Designing a minibinder for small nuclear ribonucleoprotein F

The target is small nuclear ribonucleoprotein F.

Target sequence: MSLPLNPKPFLNGLTGKPVMVKLKWGMEYKGYLVSVDGYMNMQLANTEDYIDGALSGHLGDVLIRCNNVRYIRGVEEEEEDGEMRE

Starting binder: PLSFDLQNLSPGEIEELKKKIREQLREIRREYKLKIGTPEFAKFRDWAEKHLNSLKMAFKLMPPEKIESDPELVELKSEVDNLYDEIMSQPNQ

A model of the two together, with the target as the first chain:
């Protein structure tokens, strides 16, 4: 019996990092991936709710059920380092 | 070692992913036929839910355009969803 295809190692690589989750309803959540359970449900922390690309609220800790996700991707945190010219 | 970046799959990685999905669907269908109607079905159903949700999540990690442009991926996604619905609709007896 071959090992099952398992996206969990990839999701574990995103743990502690910011992700953007597009929901089936069209909303987007941006937050830090805390954990993924055996049913592929995801727990996000410090979660922000986005509508049409604009911040619409803060949700804190949320649980996102696998079936409600349309897609998910990693995102870079925005940091302000100041612009430097060479 | 090699881990799939589901958001940036090469054509070769897509073909390997399809092969793995087909193999897993075949195995799940085989076990389903053997376990339905037996006392062991409840354990199988829980095992199957976890594995089918893993397959569903793999599709959710892929760009939607990648799936939509590949008829085999569209079919495989439908097969995963349909098998999930069929198994989860069964009683645990």
């Amino acid at each position: 019996m071959s090992l099952p295809l398992n996206p969990k190692p990839f999701l574990n690589g995103l743990t502690g990092k910011p992700v953007m989750v597009k929901l089936k309803w069209g909303m987007e959540y941006k937050g830090y991936l805390v954990s993924v359970d055996g049913y592929m449900n995801m727990q996000l922390a410090n979660t922000e709710d986005y509508i049409d690309g604009a911040l619409s609220g803060h949700l804190g800790d949320v649980l996102i059920r696998c079936n409600n996700v349309r897609y998910i991707r990693g995102v870079e945190e925005e940091e302000e380092d100041g612009e430097m010219r060479e | 070692p090699l881990s799939f970046d589901l958001q940036n799959l090469s054509p070769g990685e897509i073909e390997e992913l399809k092969k793995k999905i087909r193999e897993q669907l075949r195995e799940i269908r085989r076990e389903y036929k053997l376990k339905i109607g037996t006392p062991e079905f409840a354990k199988f159903r829980d095992w199957a839910e976890k594995h089918l949700n893993s397959l569903k999540m793999a599709f959710k990690l892929m760009p939607p355009e990648k799936i939509e442009s590949d008829p085999e991926l569209v079919e495989l996604k439908s097969e995963v969803d349909n098998l999930y619905d069929e198994i989860m609709s069964q009683p645990n007896q």

Every structure and binding outcome here comes from prediction, and nothing has been measured.

Problem: L61, in the binder's second helix, rests against target F10, L11 and I72. What does L61->S do?

Solution: It is predicted to weaken binding greatly, so the starting design remains the reference, the best so far. The variant has no reliable pose. A small polar serine probably cannot cover this hydrophobic patch.

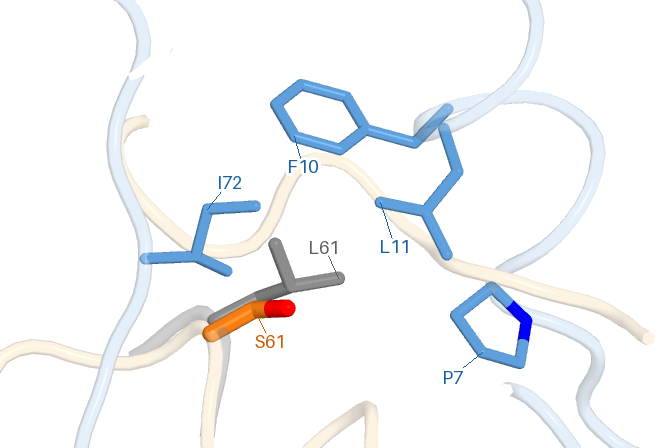
L61->S laid onto the earlier pose, with the old side chain gray, the new one orange and target P7, F10, L11 and I72 blue. These views use one predicted model apiece and draw its polar contacts as dashes; only those that persist from model to model count as bonds in the text.

Problem: In the binder's first helix, K20 touches target L5. How does K20->V fare?

Solution: The ranking hardly moves, and the reference stays. Valine also touches target L5, suggesting that this contact needs no charge.

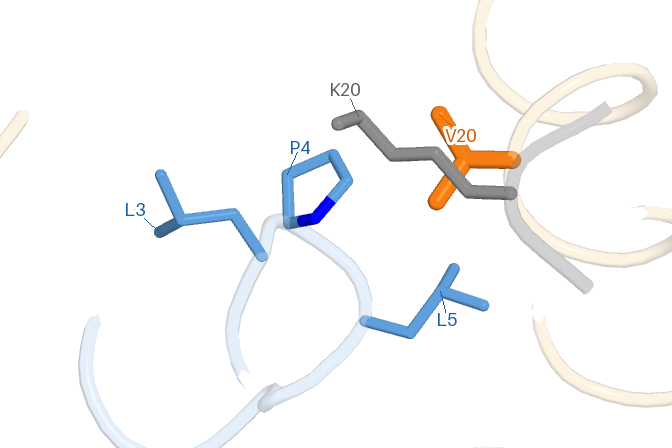
K20->V beside target L3, P4 and L5.

Problem: Binder K60, in helix 2, contacts target C66 and V69, hydrogen bonds to the backbones of V69 and I72, and sits near the target's similarly charged K24. What happens with K60->A?

Solution: Predicted binding improves greatly, making this the reference. Alanine keeps only the backbone-to-backbone bond with target I72. Relief from charge repulsion, crowding or both may explain the gain.

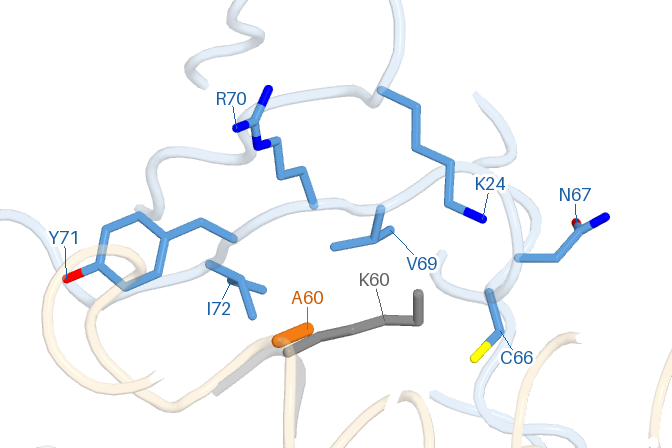
K60->A with target K24, C66, V69 and I72.

Problem: Binder L17, in helix 1, has no consistent target contact in this reference. Does L17->V matter?

Solution: The variant ranks higher and becomes the reference. Valine meets target L5, and binder K20 and Q24 gain contacts there too. Branching near the backbone may help the side chain fit around that leucine.

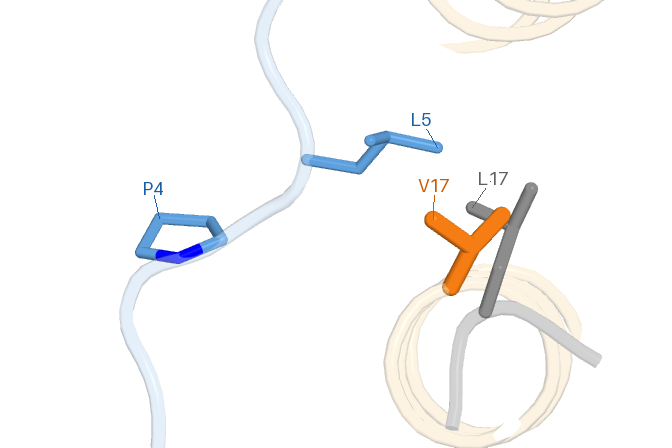
L17->V near target P4 and L5.

Problem: Binder A60 holds target I72 through a backbone hydrogen bond. What comes of A60->L?

Solution: The design ranks far lower, so alanine stays. Leucine keeps the bond and presses against target C66, V69, R70, Y71 and I72. Since alanine outranks both lysine and uncharged leucine, space is probably tight where these backbones meet.

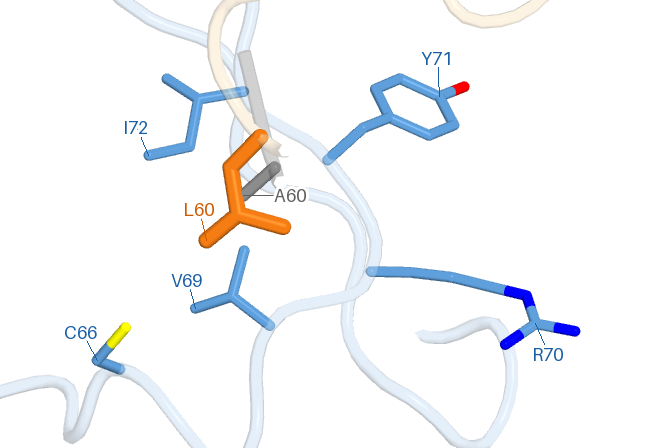
A60->L with target C66, V69, R70, Y71 and I72.

Problem: Binder D46, in helix 2, both touches and hydrogen bonds to target Y39. How does D46->W compare?

Solution: This replacement is predicted to impair binding and is dropped. Tryptophan lies against target Y39 without the hydrogen bond, and its bulk may be awkward here.

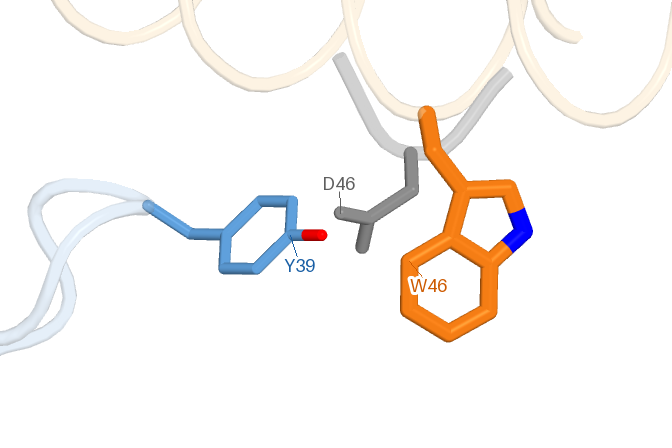
D46->W beside target Y39.

Problem: Binder K20 now hydrogen bonds to the backbone of target L3 while touching L5. What does K20->W bring?

Solution: Predicted binding weakens, and lysine stays. Tryptophan spreads over target L3, P4 and L5, but binder Q24 loses its bond to the L5 backbone. As valine is tolerated in an earlier round, the large ring may be displacing this loop.

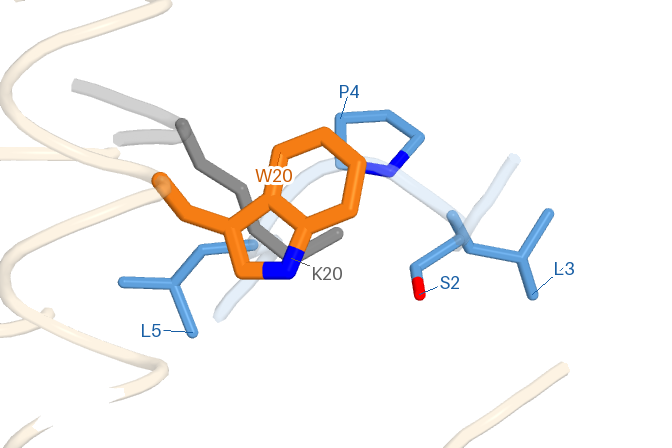
K20->W along target S2, L3, P4 and L5.

Problem: Binder N53, in helix 2, hydrogen bonds to the backbone of target Y39 and contacts M40 and C66. What follows from N53->I?

Solution: It ranks much lower and is set aside. Isoleucine touches the same residues, but its side chain cannot hydrogen bond, and binder D46 also loses hold of target Y39. The asparagine amide likely helps anchor this loop.

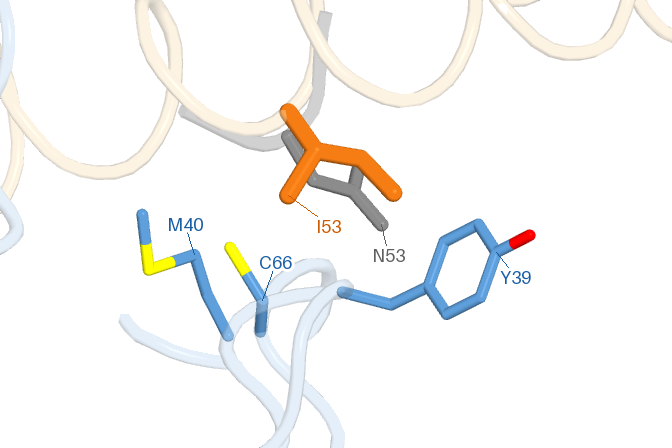
N53->I with target Y39, M40 and C66.

Problem: Binder L55, also in helix 2, leans on target L5. What is the effect of L55->P?

Solution: Predicted binding is severely impaired, so the reference holds. Proline makes no lasting target contact, and binder Q7 and Q24 lose their bonds to the target backbone. Lacking a backbone NH, proline probably distorts the helix as well.

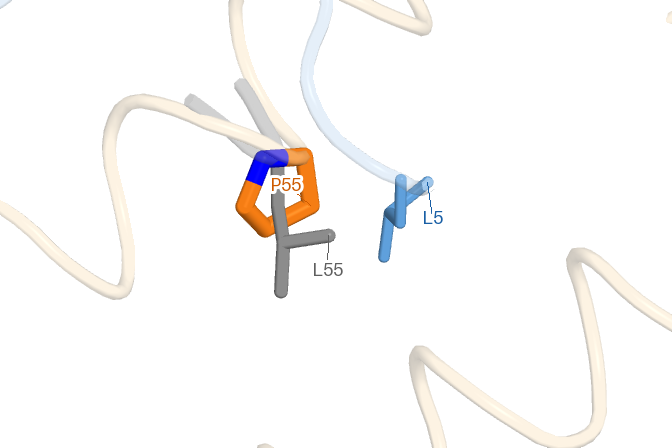
L55->P near target L5.

Problem: F4, in the binder's opening loop, only grazes target F10. Where does F4->Y rank?

Solution: About level with the reference, which is retained. Tyrosine reaches target L5 while binder K20 loses that contact, possibly an even trade.

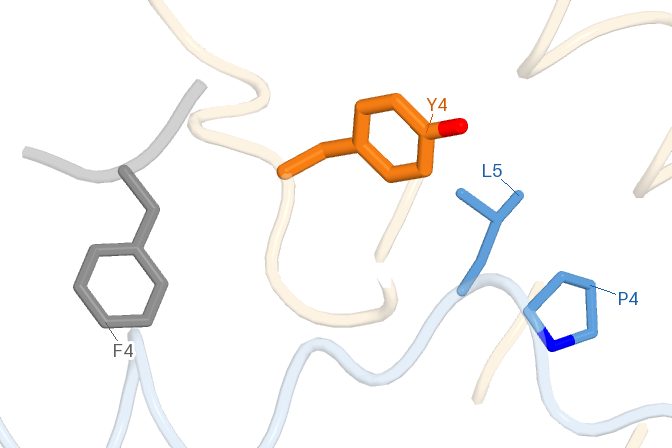
F4->Y near target P4 and L5, with the old binder laid onto the new pose.

Problem: Binder D46 still contacts target Y39 and hydrogen bonds to it. What about D46->I?

Solution: Predicted binding is essentially unchanged, and aspartate stays. Isoleucine scarcely reaches target Y39, so the hydrogen bond appears dispensable. That points to bulk as the likelier trouble with tryptophan.

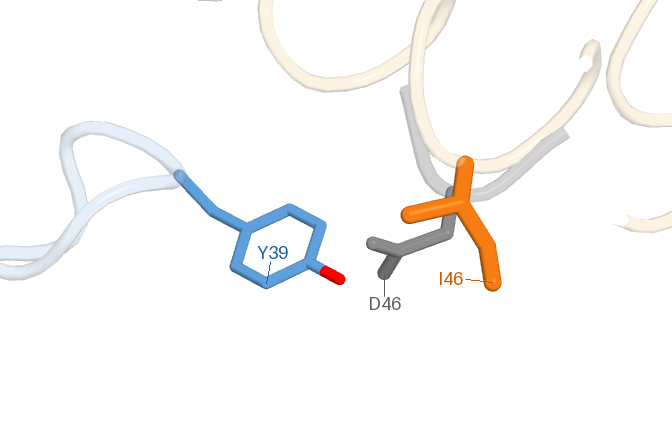
D46->I beside target Y39.

Problem: Binder E49, in helix 2, lies against target Y39. Does shortening it with E49->D change anything?

Solution: The ranking is much the same, and the replacement is not kept. Aspartate still touches target Y39. Binder N53 loses its bond to that residue's backbone, so losing this bond may not fully explain the N53->I result.

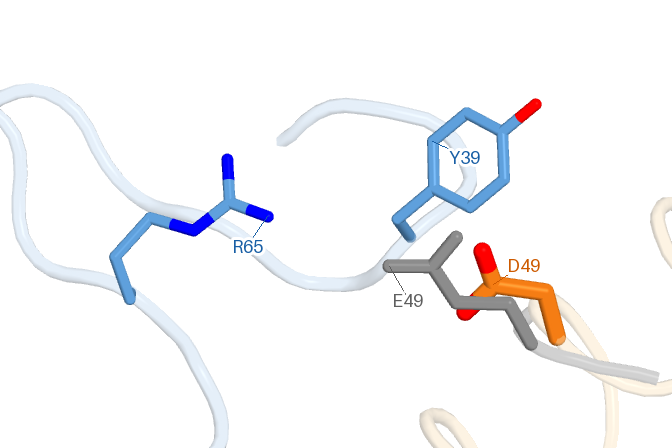
E49->D with target Y39 and R65.

Problem: L6, in the binder's opening loop, just brushes target L5. How does L6->Y turn out?

Solution: It is predicted to strengthen binding and becomes the reference. Tyrosine settles against target P7 and F10, where its broad ring likely suits theirs. Elsewhere, binder F4, E23 and Y84 gain contacts with target L5, S2 and N67, respectively.

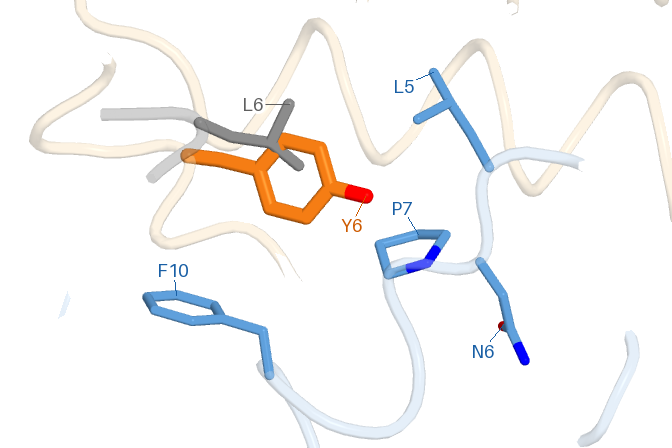
L6->Y with target L5, N6, P7 and F10.

Problem: Binder V17 sits against target L5. What does the extra carbon of V17->I do?

Solution: The two designs rank about equally, so valine remains. Isoleucine keeps the contact with target L5. Unlike leucine, both branch at the beta carbon, which may be what this position favors.

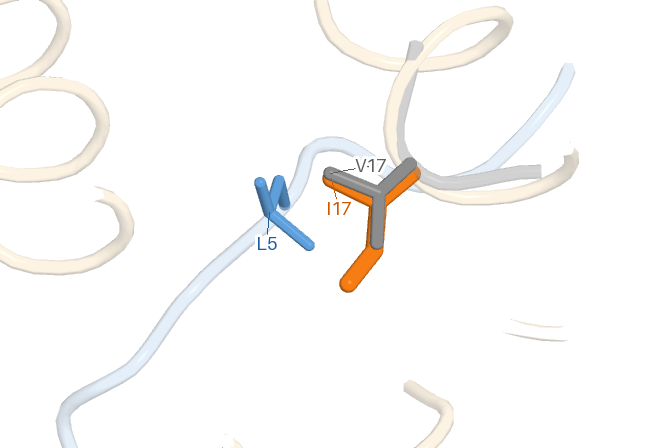
V17->I beside target L5.

Problem: Binder Y6 covers target P7 and F10. How does Y6->S, which keeps a hydroxyl but no ring, compare?

Solution: It ranks lower, and tyrosine is retained. Serine has no persistent target contact, and neighboring binder Q7 lets go of target I72 and R73. The ring probably supplies packing and steadies the binder's loop.

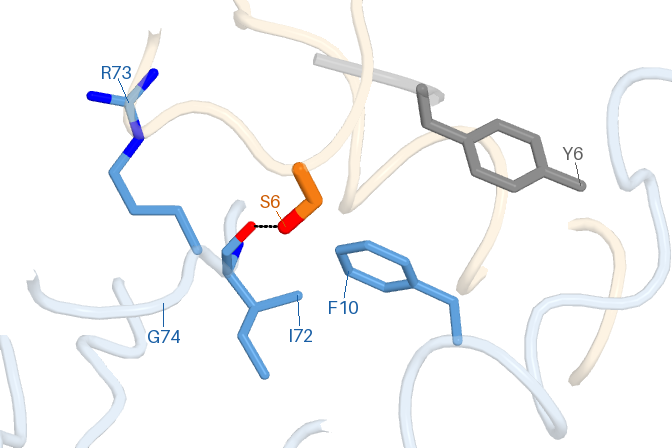
Y6->S with target F10, I72, R73 and G74, the old binder laid onto the new pose.

Problem: Binder S54, in helix 2, contacts target P7. What happens when S54->A removes its hydroxyl?

Solution: Predicted binding holds steady, and the reference is unchanged. Alanine skims target L5, P7 and M40, and the hydroxyl seems to contribute little.

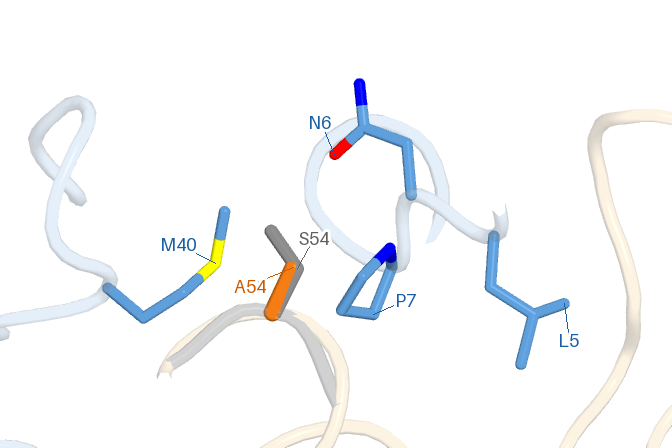
S54->A among target L5, N6, P7 and M40.

Problem: Binder E49 rests on target Y39. What does the uncharged replacement E49->M do?

Solution: It ranks alongside the reference and is not adopted. Methionine touches target Y39 as glutamate and aspartate do, so charge appears unimportant here.

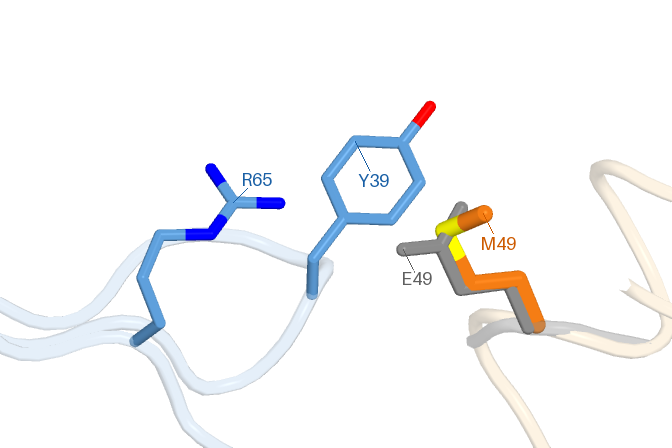
E49->M with target Y39 and R65.

Problem: L2, in the binder's opening loop, makes no regular contact with the target. Does L2->M have an effect?

Solution: There is no clear shift in rank, and leucine stays. Methionine does not engage the target either, which likely explains the tie.

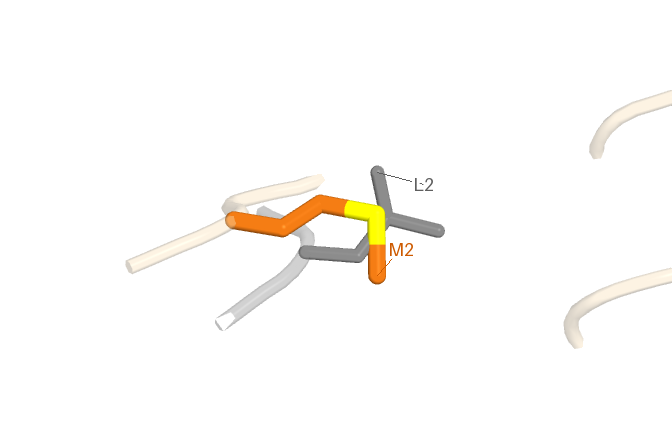
L2->M, with no target residue near enough to draw.

Problem: Binder L61 nestles against target F10, L11 and I72. How does L61->H fare?

Solution: Binding is predicted to weaken sharply, so leucine is kept. Histidine touches the same residues, while binder Q7, V17 and K20 lose contacts. Taken with serine, this suggests that the patch needs a hydrophobic partner as well as a filled space.

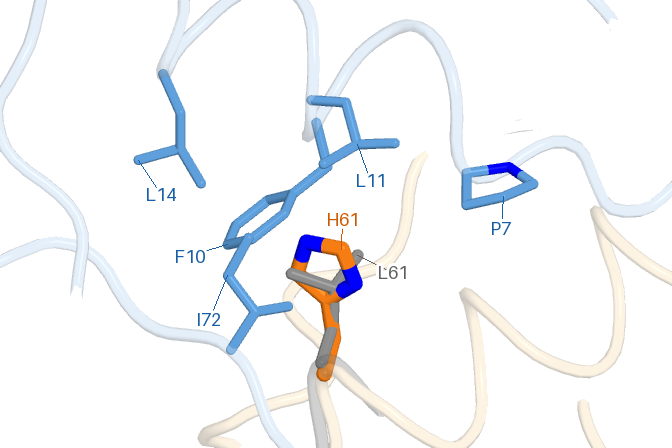
L61->H among target P7, F10, L11, L14 and I72.

The best design of the series carries L6->Y + L17->V + K60->A. It ranks far higher than the start, and its interface is predicted with confidence.

Final binder: PLSFDYQNLSPGEIEEVKKKIREQLREIRREYKLKIGTPEFAKFRDWAEKHLNSLKMAFALMPPEKIESDPELVELKSEVDNLYDEIMSQPNQ

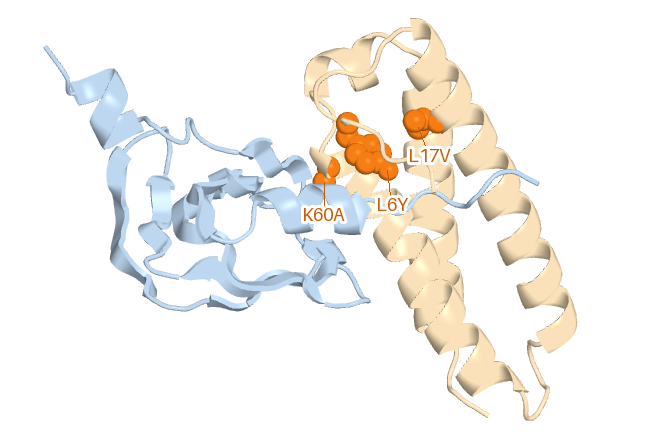
The final complex, with the target pale blue, the binder pale orange and the side chains that differ from the start as orange spheres.

The predictions favor a binder whose second helix lays hydrophobic side chains on the target surface around F10, L11 and I72. Binder L61 is central, with the untested M57 alongside. Binder position 60 does best as a small alanine, probably letting its backbone pair comfortably with target I72. The binder's N53, beside target Y39 and M40, and its L55, against target L5, are both worth keeping.

Around that core, the predictions favor an aromatic ring at binder position 6, facing target P7 and F10, and a beta-branched hydrophobic residue at 17, facing target L5. Binder positions 2, 4, 49 and 54 tolerate the replacements tried. The things to avoid in the binder are polar residues at 61, long or positive side chains at 60, isoleucine at 53, proline at 55, serine at 6, and tryptophan at 20 or 46.